# Fitting a nanobody to an acidic, partly hydrophobic surface

How can a binder cover greasy side chains without burying the neighbouring charges unpaired? That is the problem posed by this site on a DUF4258 domain-containing protein from Hyphomicrobiales, where glutamates lie among leucine, valine and proline residues. All structures and effects here are computed, not measured, with each effect judged by comparing how predicted interfaces score.

Target sequence: MTPAKGAAFHFTNHALAMMAERSIAREWVERTLLEPEHVEPDPRHAAVLRAFRPLPERDGRVLRVVYRHVDTHFHVITMFLDRGRSK

Starting nanobody: QVQLVESGGGLVQAGDSLRLSCAASGRTLLIQDTAWFRQAPGKEREFVAAIRLIGGTTYYADSVRGRFTISKDNAKNTVNLRMNSLKSEDTAIYYCAARSSANAARARNPEGYKYWGQGTQVTVSS

Backbone model:
Amino acid sequence: MTPAKGAAFHFTNHALAMMAERSIAREWVERTLLEPEHVEPDPRHAAVLRAFRPLPERDGRVLRVVYRHVDTHFHVITMFLDRGRSK
Amino acid sequence: QVQLVESGGGLVQAGDSLRLSCAASGRTLLIQDTAWFRQAPGKEREFVAAIRLIGGTTYYADSVRGRFTISKDNAKNTVNLRMNSLKSEDTAIYYCAARSSANAARARNPEGYKYWGQGTQVTVSS
């Protein structure tokens, strides 16, 4: 569980590369983790979670953030921008 | 995946206070919101109060505002409902519920909640 204000986020080098490649703002990732529309476990790895939130900045396309918790921190593994459909 | 267990119900007199607790276990990192609902005999389940676990935003039904307080203890994975100035119309089974969404528009709707406890009876006698 992570507090809303002052929440800590750690991005892997892969996640930073994907953000640059896919033009995904850090603020969108943080907002998706702090106020998700939906959270579910990753089907392959029980400790890994997937958070989903539509982005108004991208015409309602859904951002999916793949992450895990380490202590009180969000550790961001990767993310995807779906083509306008949520799961 | 997530189990919720309510405690603290009982028989009290009008004007008394009670504290309900909801203990969460299992995959508790999925929980984004926890809420209390109640159901009196012959009535539909109604919203009482909810708390957003990140940030601590609270929501109250008008019928309990000012009398009931919802709070969280993240270290114990518990959510509590302090019920003051109890009235006979507060008599009901109280259910703890949790959901994996932070969508505020669904916070008061029981269909927005995936995980439910078994309920605890609160009886307020005159």
């Amino acid at each position: 569980m992570t507090p809303a204000k002052g929440a800590a986020f750690h991005f892997t080098n892969h996640a930073l590369a994907m953000m640059a490649e896919r033009s995904i703002a850090r603020e969108w990732v943080e907002r998706t983790l702090l106020e998700p529309e939906h959270v579910e476990p990753d089907p392959r790895h029980a400790a890994v979670l997937r958070a989903f939130r539509p982005l108004p900045e991208r015409d309602g396309r859904v951002l999916r953030v793949v992450y895990r918790h380490v202590d009180t921190h969000f550790h961001v593994i990767t993310m995807f921008l779906d083509r306008g459909r949520s799961k | 995946q997530v189990q919720l267990v309510e405690s603290g119900g009982g028989l009290v007199q009008a004007g008394d206070s009670l504290r309900l607790s909801c203990a969460a276990s299992g995959r508790t990192l999925l929980i984004q919101d926890t809420a209390w609902f109640r159901q009196a005999p012959g009535k539909e389940r109604e919203f009482v109060a909810a708390i957003r676990l990140i940030g601590g935003t609270t929501y109250y039904a008008d019928s309990v505002r000012g009398r009931f307080t919802i709070s969280k203890d993240n270290a114990k994975n518990t959510v509590n409902l302090r019920m003051n100035s109890l009235k006979s119309e507060d008599t009901a089974i109280y259910y703890c519920a949790a959901r994996s969404s932070a969508n505020a528009a669904r916070a008061r709707n029981p269909e927005g909640y995936k995980y439910w406890g078994q309920g605890t009876q609160v009886t307020v006698s005159s």

Numbering is sequential along each chain and follows no antibody scheme. Mutations are always in the nanobody, whose binding loops are CDR1, CDR2 and CDR3. Each mutant is compared with the parent, the best design so far.

## L30R+L53I

Problem: What follows from L30R in CDR1 with L53I in CDR2?

Solution: The pair is expected to hurt badly, and no reliable pose emerges. The parent's Leu30 rests on target Val39, Glu40 and Pro41, while Leu53 only grazes target Met1. Arginine may suit that partly nonpolar patch poorly, though neither mutation is isolated.

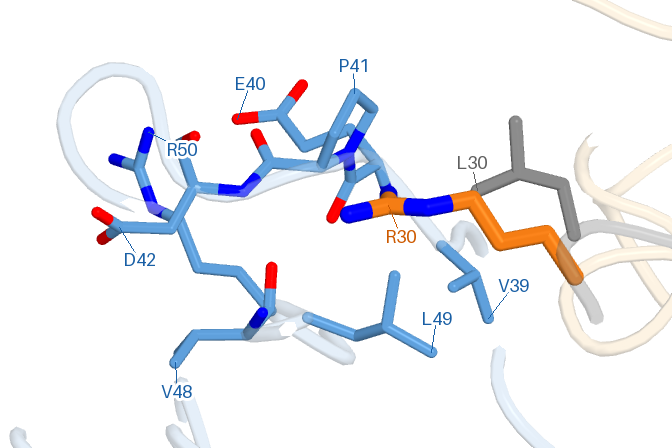
L30R overlaid on the parent's pose near target Val39, Glu40 and Pro41, with the old side chain gray, the new orange and the target blue. Here and below, any dashes link polar atoms that lie close in one sampled model; the text goes by what most predictions agree on, which may be fewer bonds.

## I31A+R106K

Problem: How do I31A in CDR1 and R106K in CDR3 fare?

Solution: The mutant is far inferior by the score, and its placement is uncertain. Ile31 had no steady contact and Arg106 only brushed target Glu37, so contacts explain little.

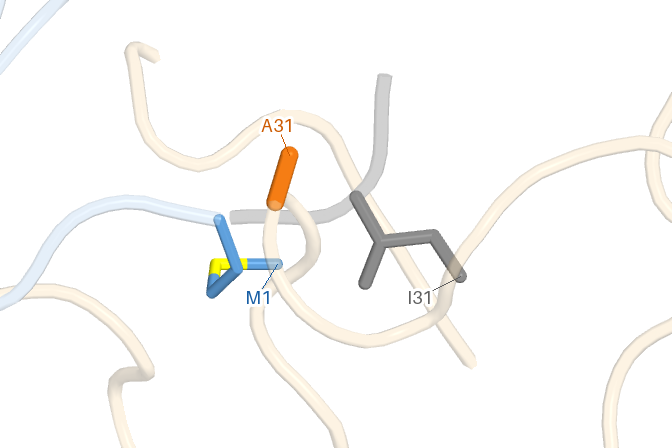
I31A overlaid on the parent's pose near target Met1.

## G55A+S100N+S101Q

Problem: What does G55A in CDR2 do alongside S100N+S101Q in CDR3?

Solution: The combination is expected to reduce affinity and yields no dependable pose. Ser100 and Ser101 hydrogen-bonded to the backbone of target Val39 and Glu37, respectively, and Gly55 hardly reached target Ala4. Longer side chains might disturb those bonds.

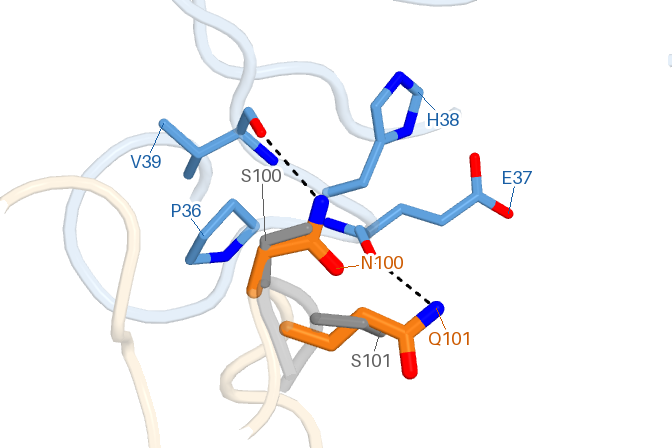
S100N+S101Q with target Pro36, Glu37, His38 and Val39.

## I54E

Problem: What is the effect of I54E in CDR2?

Solution: It is expected to reduce affinity sharply, leaving the pose unresolved. Ile54 packed against target Phe74. Glutamate probably pays to shed water beside a ring that cannot balance its charge.

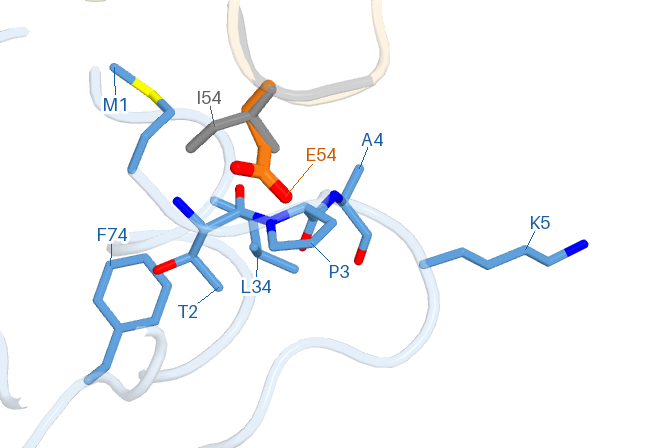
I54E overlaid on the parent's pose near target Leu34 and Phe74.

## A102S

Problem: Does the hydroxyl added by A102S in CDR3 matter?

Solution: It is expected to hurt, and the model finds no trustworthy pose. Ala102 nestled against target Glu35 and Pro36, sharing a backbone hydrogen bond with the proline. This close fit seems to prefer a plain methyl group.

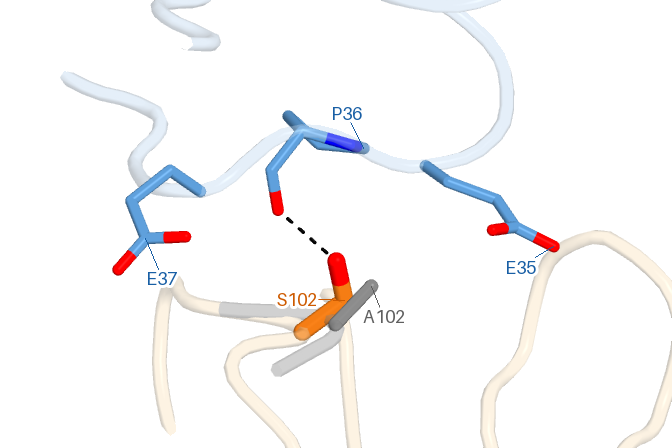
A102S with target Glu35, Pro36 and Glu37.

## R52M+L53N

Problem: How does CDR2 respond to R52M+L53N?

Solution: By the score the mutant is much inferior, with no settled pose. Arg52 hydrogen-bonded to the backbone of target Leu34, a role methionine's side chain cannot fill. The marginal Leu53 changes too, so the cause is uncertain.

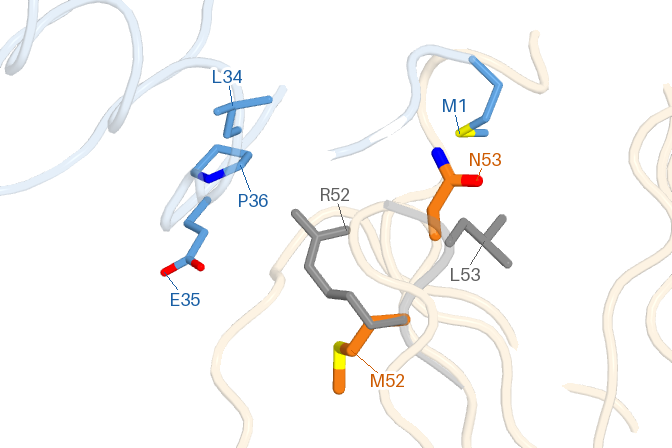
R52M+L53N overlaid on the parent's pose near target Met1, Leu34 and Glu35.

## R27K+L29F+L30P

Problem: What comes of R27K+L29F+L30P in CDR1?

Solution: A large loss of affinity is expected, and the docking is unreliable. Arg27 engaged target Pro41 and the Ala46 backbone, Leu29 met target His69, and Leu30 covered target Val39 to Pro41. All are altered at once, and proline may also bend the loop.

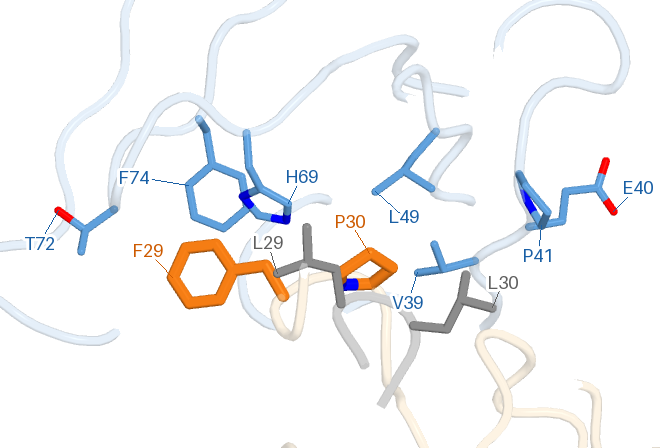
L30P+L29F with target Val39, Glu40, Pro41 and His69.

## R27M+Q32L+I54V

Problem: What about R27M+Q32L in CDR1 with I54V in CDR2?

Solution: These are expected to hurt greatly, and no convincing pose appears. Methionine lacks Arg27's hydrogen-bond donors, leucine replaces the Gln32 that lay on target Pro36 and Val39, and valine has less reach toward target Phe74. Any could contribute.

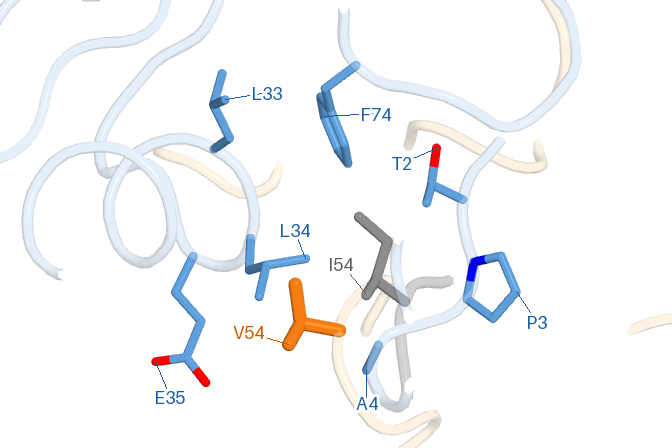
I54V overlaid on the parent's pose near target Leu34 and Phe74.

## L29D+S100N

Problem: How do L29D in CDR1 and S100N in CDR3 perform?

Solution: They are expected to enhance affinity, and this mutant becomes the parent. Residue 29 shifts from target His69 to Leu49. Asn100 keeps the backbone pairing with target Val39 and adds a second hydrogen bond to that backbone, a plausible gain. The earlier loss with S100N may therefore reflect its companion mutations.

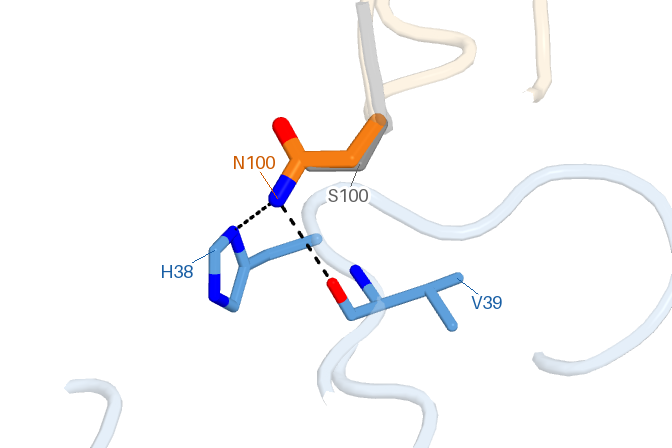
S100N with target His38 and Val39.

## R52S+N100L

Problem: What happens with R52S in CDR2 and N100L in CDR3?

Solution: The mutant is far inferior by the score and cannot be placed reliably. In this parent, Arg52 bonds to the target's Leu34 backbone and forms a salt bridge with its Glu35. Serine is short and uncharged, while leucine lacks Asn100's amide, so both polar anchors probably suffer.

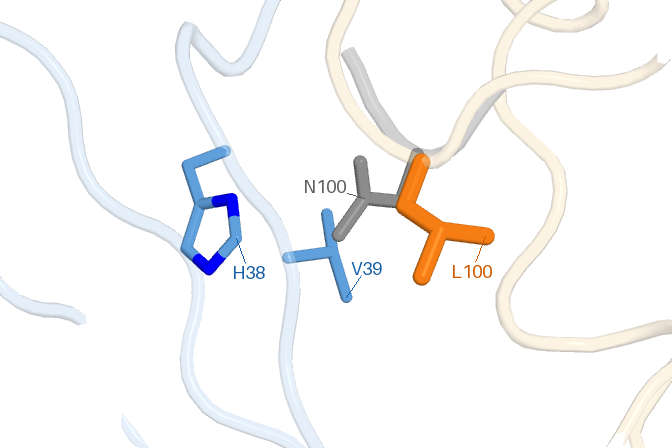
N100L overlaid on the parent's pose near target His38 and Val39.

## I31V+R99G

Problem: What results from I31V in CDR1 and R99G in CDR3?

Solution: They are expected to hurt severely, leaving the pose in doubt. Neither original residue steadily touched the target. Glycine might loosen CDR3, but contacts offer no explanation.

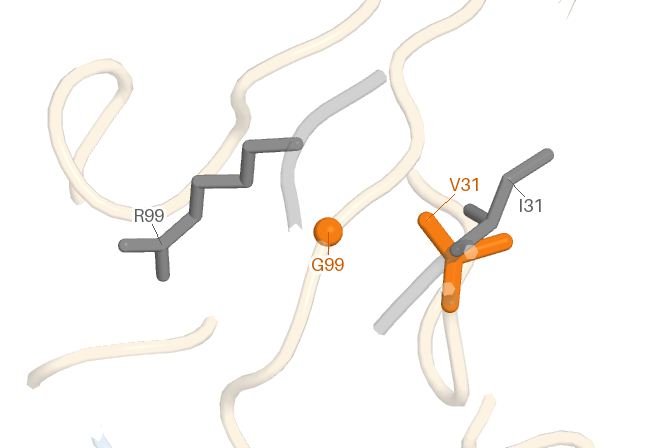
I31V+R99G, with no target residue close enough to draw.

## G55L+N109R

Problem: How does G55L in CDR2 combine with N109R in CDR3?

Solution: The pair is expected to help, and both are carried forward. Gly55 had no stable contact, whereas Leu55 packs on target Leu34. That hydrophobic pairing is the visible gain, although Arg109, which like Asn109 stays off the target, may also contribute.

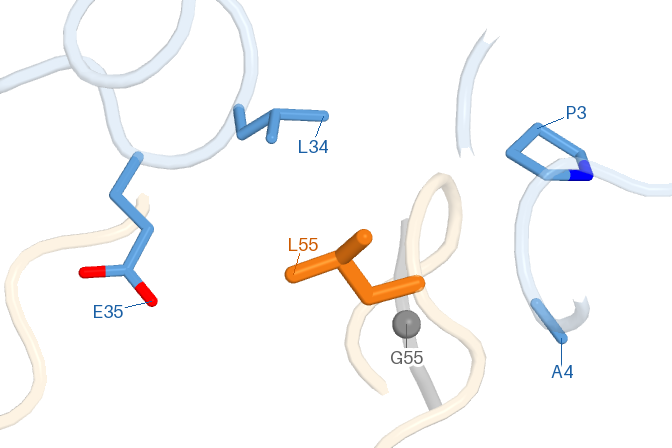
G55L with target Pro3, Ala4, Leu34 and Glu35.

## D33T

Problem: What does D33T in CDR1 change?

Solution: It is superior by the score and joins the parent. Neither side chain holds a contact, yet Ile54 now packs on target Leu34, and Arg52 and Leu55 on target Glu35. Threonine may help position CDR2, and it also removes a negative charge from a binder facing an acidic site.

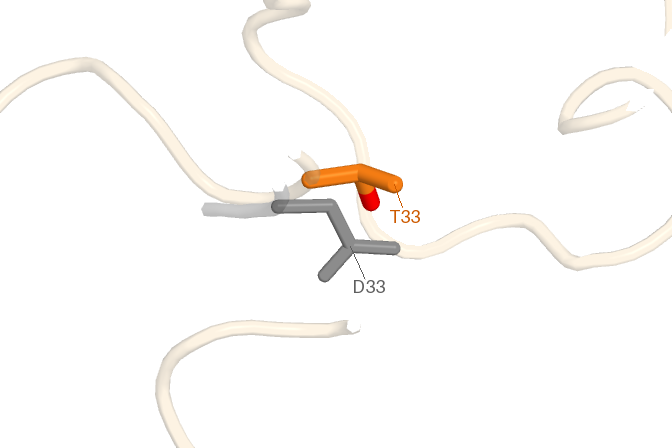
D33T, with no target residue within drawing range.

## R99A+A105D

Problem: How do R99A+A105D in CDR3 compare?

Solution: Affinity is expected to stay about the same, so the parent stands. Neither position has a steady contact before or after. Leu30 gains packing on target Val39 without evident benefit.

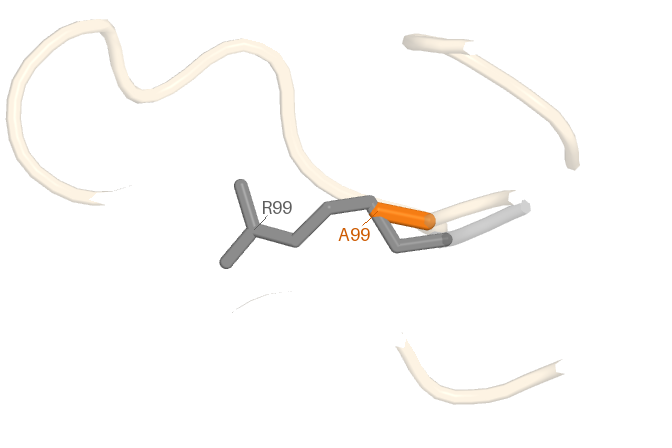
R99A, with no target residue near enough to show.

## L30Q+S101N+A102T

Problem: What follows from L30Q in CDR1 with S101N+A102T in CDR3?

Solution: They are expected to reduce affinity steeply. Gln30 retains target Pro41 but loses Glu40, Asn101 loses the bond to the target's Glu37 backbone, and Thr102 still bonds to target Pro36 but no longer packs there. Asn103 also releases target Glu37, and Arg27 target Ala46. Bulkier residues may pry CDR3 away.

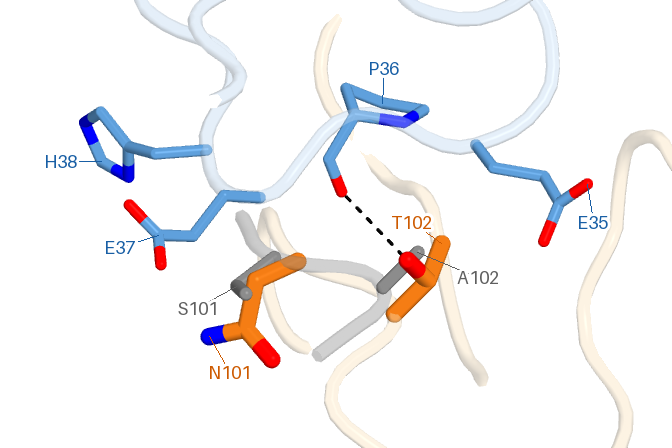
A102T+S101N with target Glu35, Pro36, Glu37 and His38.

## R52K+L55H

Problem: What is the effect of R52K+L55H in CDR2?

Solution: The mutant is markedly inferior by the score. Lys52 keeps the salt bridge to target Glu35 but loses arginine's packing. His55 preserves leucine's packing and adds hydrogen bonds to target Glu35 and the Leu34 backbone. The contacts hardly explain so large a loss, though burying a polar ring may be costly.

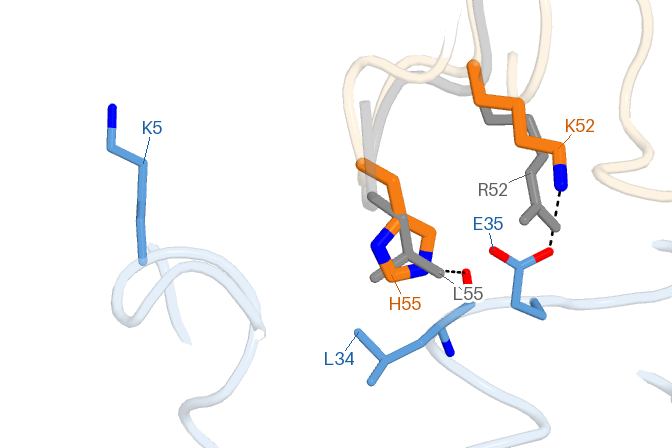
L55H+R52K with target Lys5, Leu34 and Glu35.

## R99A+P110L+G112S

Problem: How do R99A+P110L+G112S in CDR3 fare?

Solution: They are expected to help, giving a new parent. None of these positions steadily contacts the target before or after, and Asn100 even loses its extra bond to target Val39. Contacts do not explain the gain, which may come from loop shape.

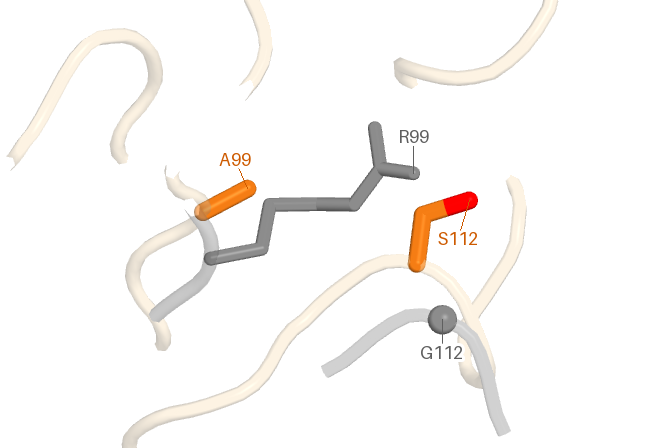
R99A+G112S, with no target residue close enough to appear.

## D29L

Problem: What does reverting CDR1 with D29L do?

Solution: It is essentially level by the score, and Asp29 stays. Residue 29 returns from target Leu49 to His69, Arg27 and Leu30 regain packing, and Asn100 recovers its extra bond. This hints that S100N drove the gain from L29D+S100N, although the parent has since changed.

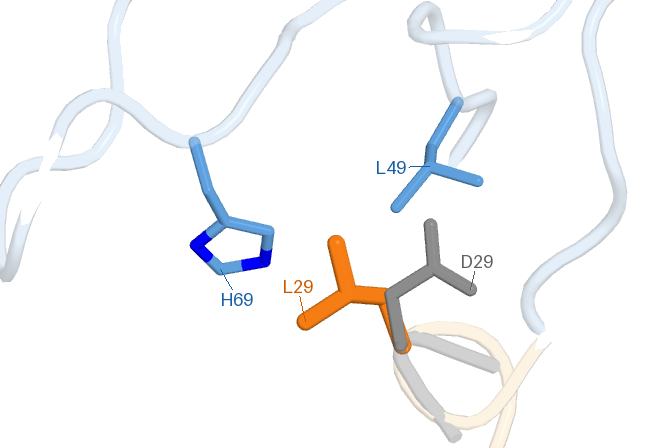
D29L with target Leu49 and His69.

## R27Q+S101R+A102S

Problem: What comes of R27Q in CDR1 with S101R+A102S in CDR3?

Solution: The set is expected to hurt heavily. Gln27 loses the bond to the target's Ala46 backbone, and Arg101 trades a bond to the target's Glu37 backbone for packing, without forming a salt bridge. Ser102 keeps alanine's contacts, though it was unfavorable alone earlier. The lost hydrogen bonds probably contribute.

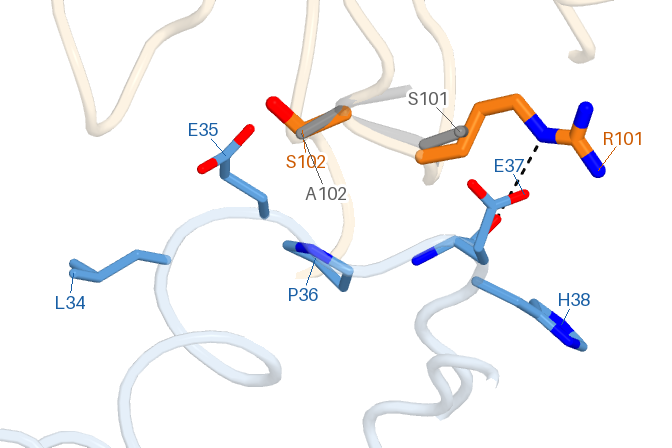
A102S+S101R with target Glu35, Pro36, Glu37 and His38.

## What the target asks of a binder

The best design carries L29D+D33T+G55L+R99A+S100N+N109R+P110L+G112S. It is far superior to the start by the score, and its interface is predicted with confidence.

Final nanobody: QVQLVESGGGLVQAGDSLRLSCAASGRTDLIQTTAWFRQAPGKEREFVAAIRLILGTTYYADSVRGRFTISKDNAKNTVNLRMNSLKSEDTAIYYCAAANSANAARARRLESYKYWGQGTQVTVSS

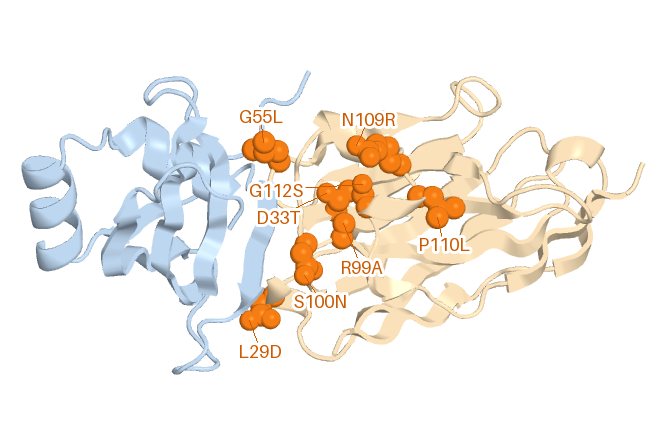
The final complex, with the target pale blue, the binder pale orange and the side chains that differ from the start as orange spheres.

The predictions favor a CDR3 that hydrogen-bonds along the target's backbone, with Asn100 at Val39, a small Ser101 at Glu37 and a compact Ala102 at Pro36. Polar and positive side chains meet the target's glutamates: Asn103 and Arg106 engage Glu37, and Arg52 pairs with Glu35.

They also favor aliphatic cover, with the binder's Ile54 and Leu55 on the target's Leu34 and Phe74 patch and its Leu30 on target Glu40 and Pro41. Arg27 bonds to the target's Ala46 backbone, and Gln32 lies on target Pro36 and Val39. Position 29 accepts aspartate or leucine, while Thr33 helps without a steady contact.

The clearest things to avoid are glutamate at 54 and serine at 102, each unfavorable alone. Replacing Arg27, Leu30, Arg52 or Ser101 always accompanies a predicted loss, but only in combination, so those preferences are less certain.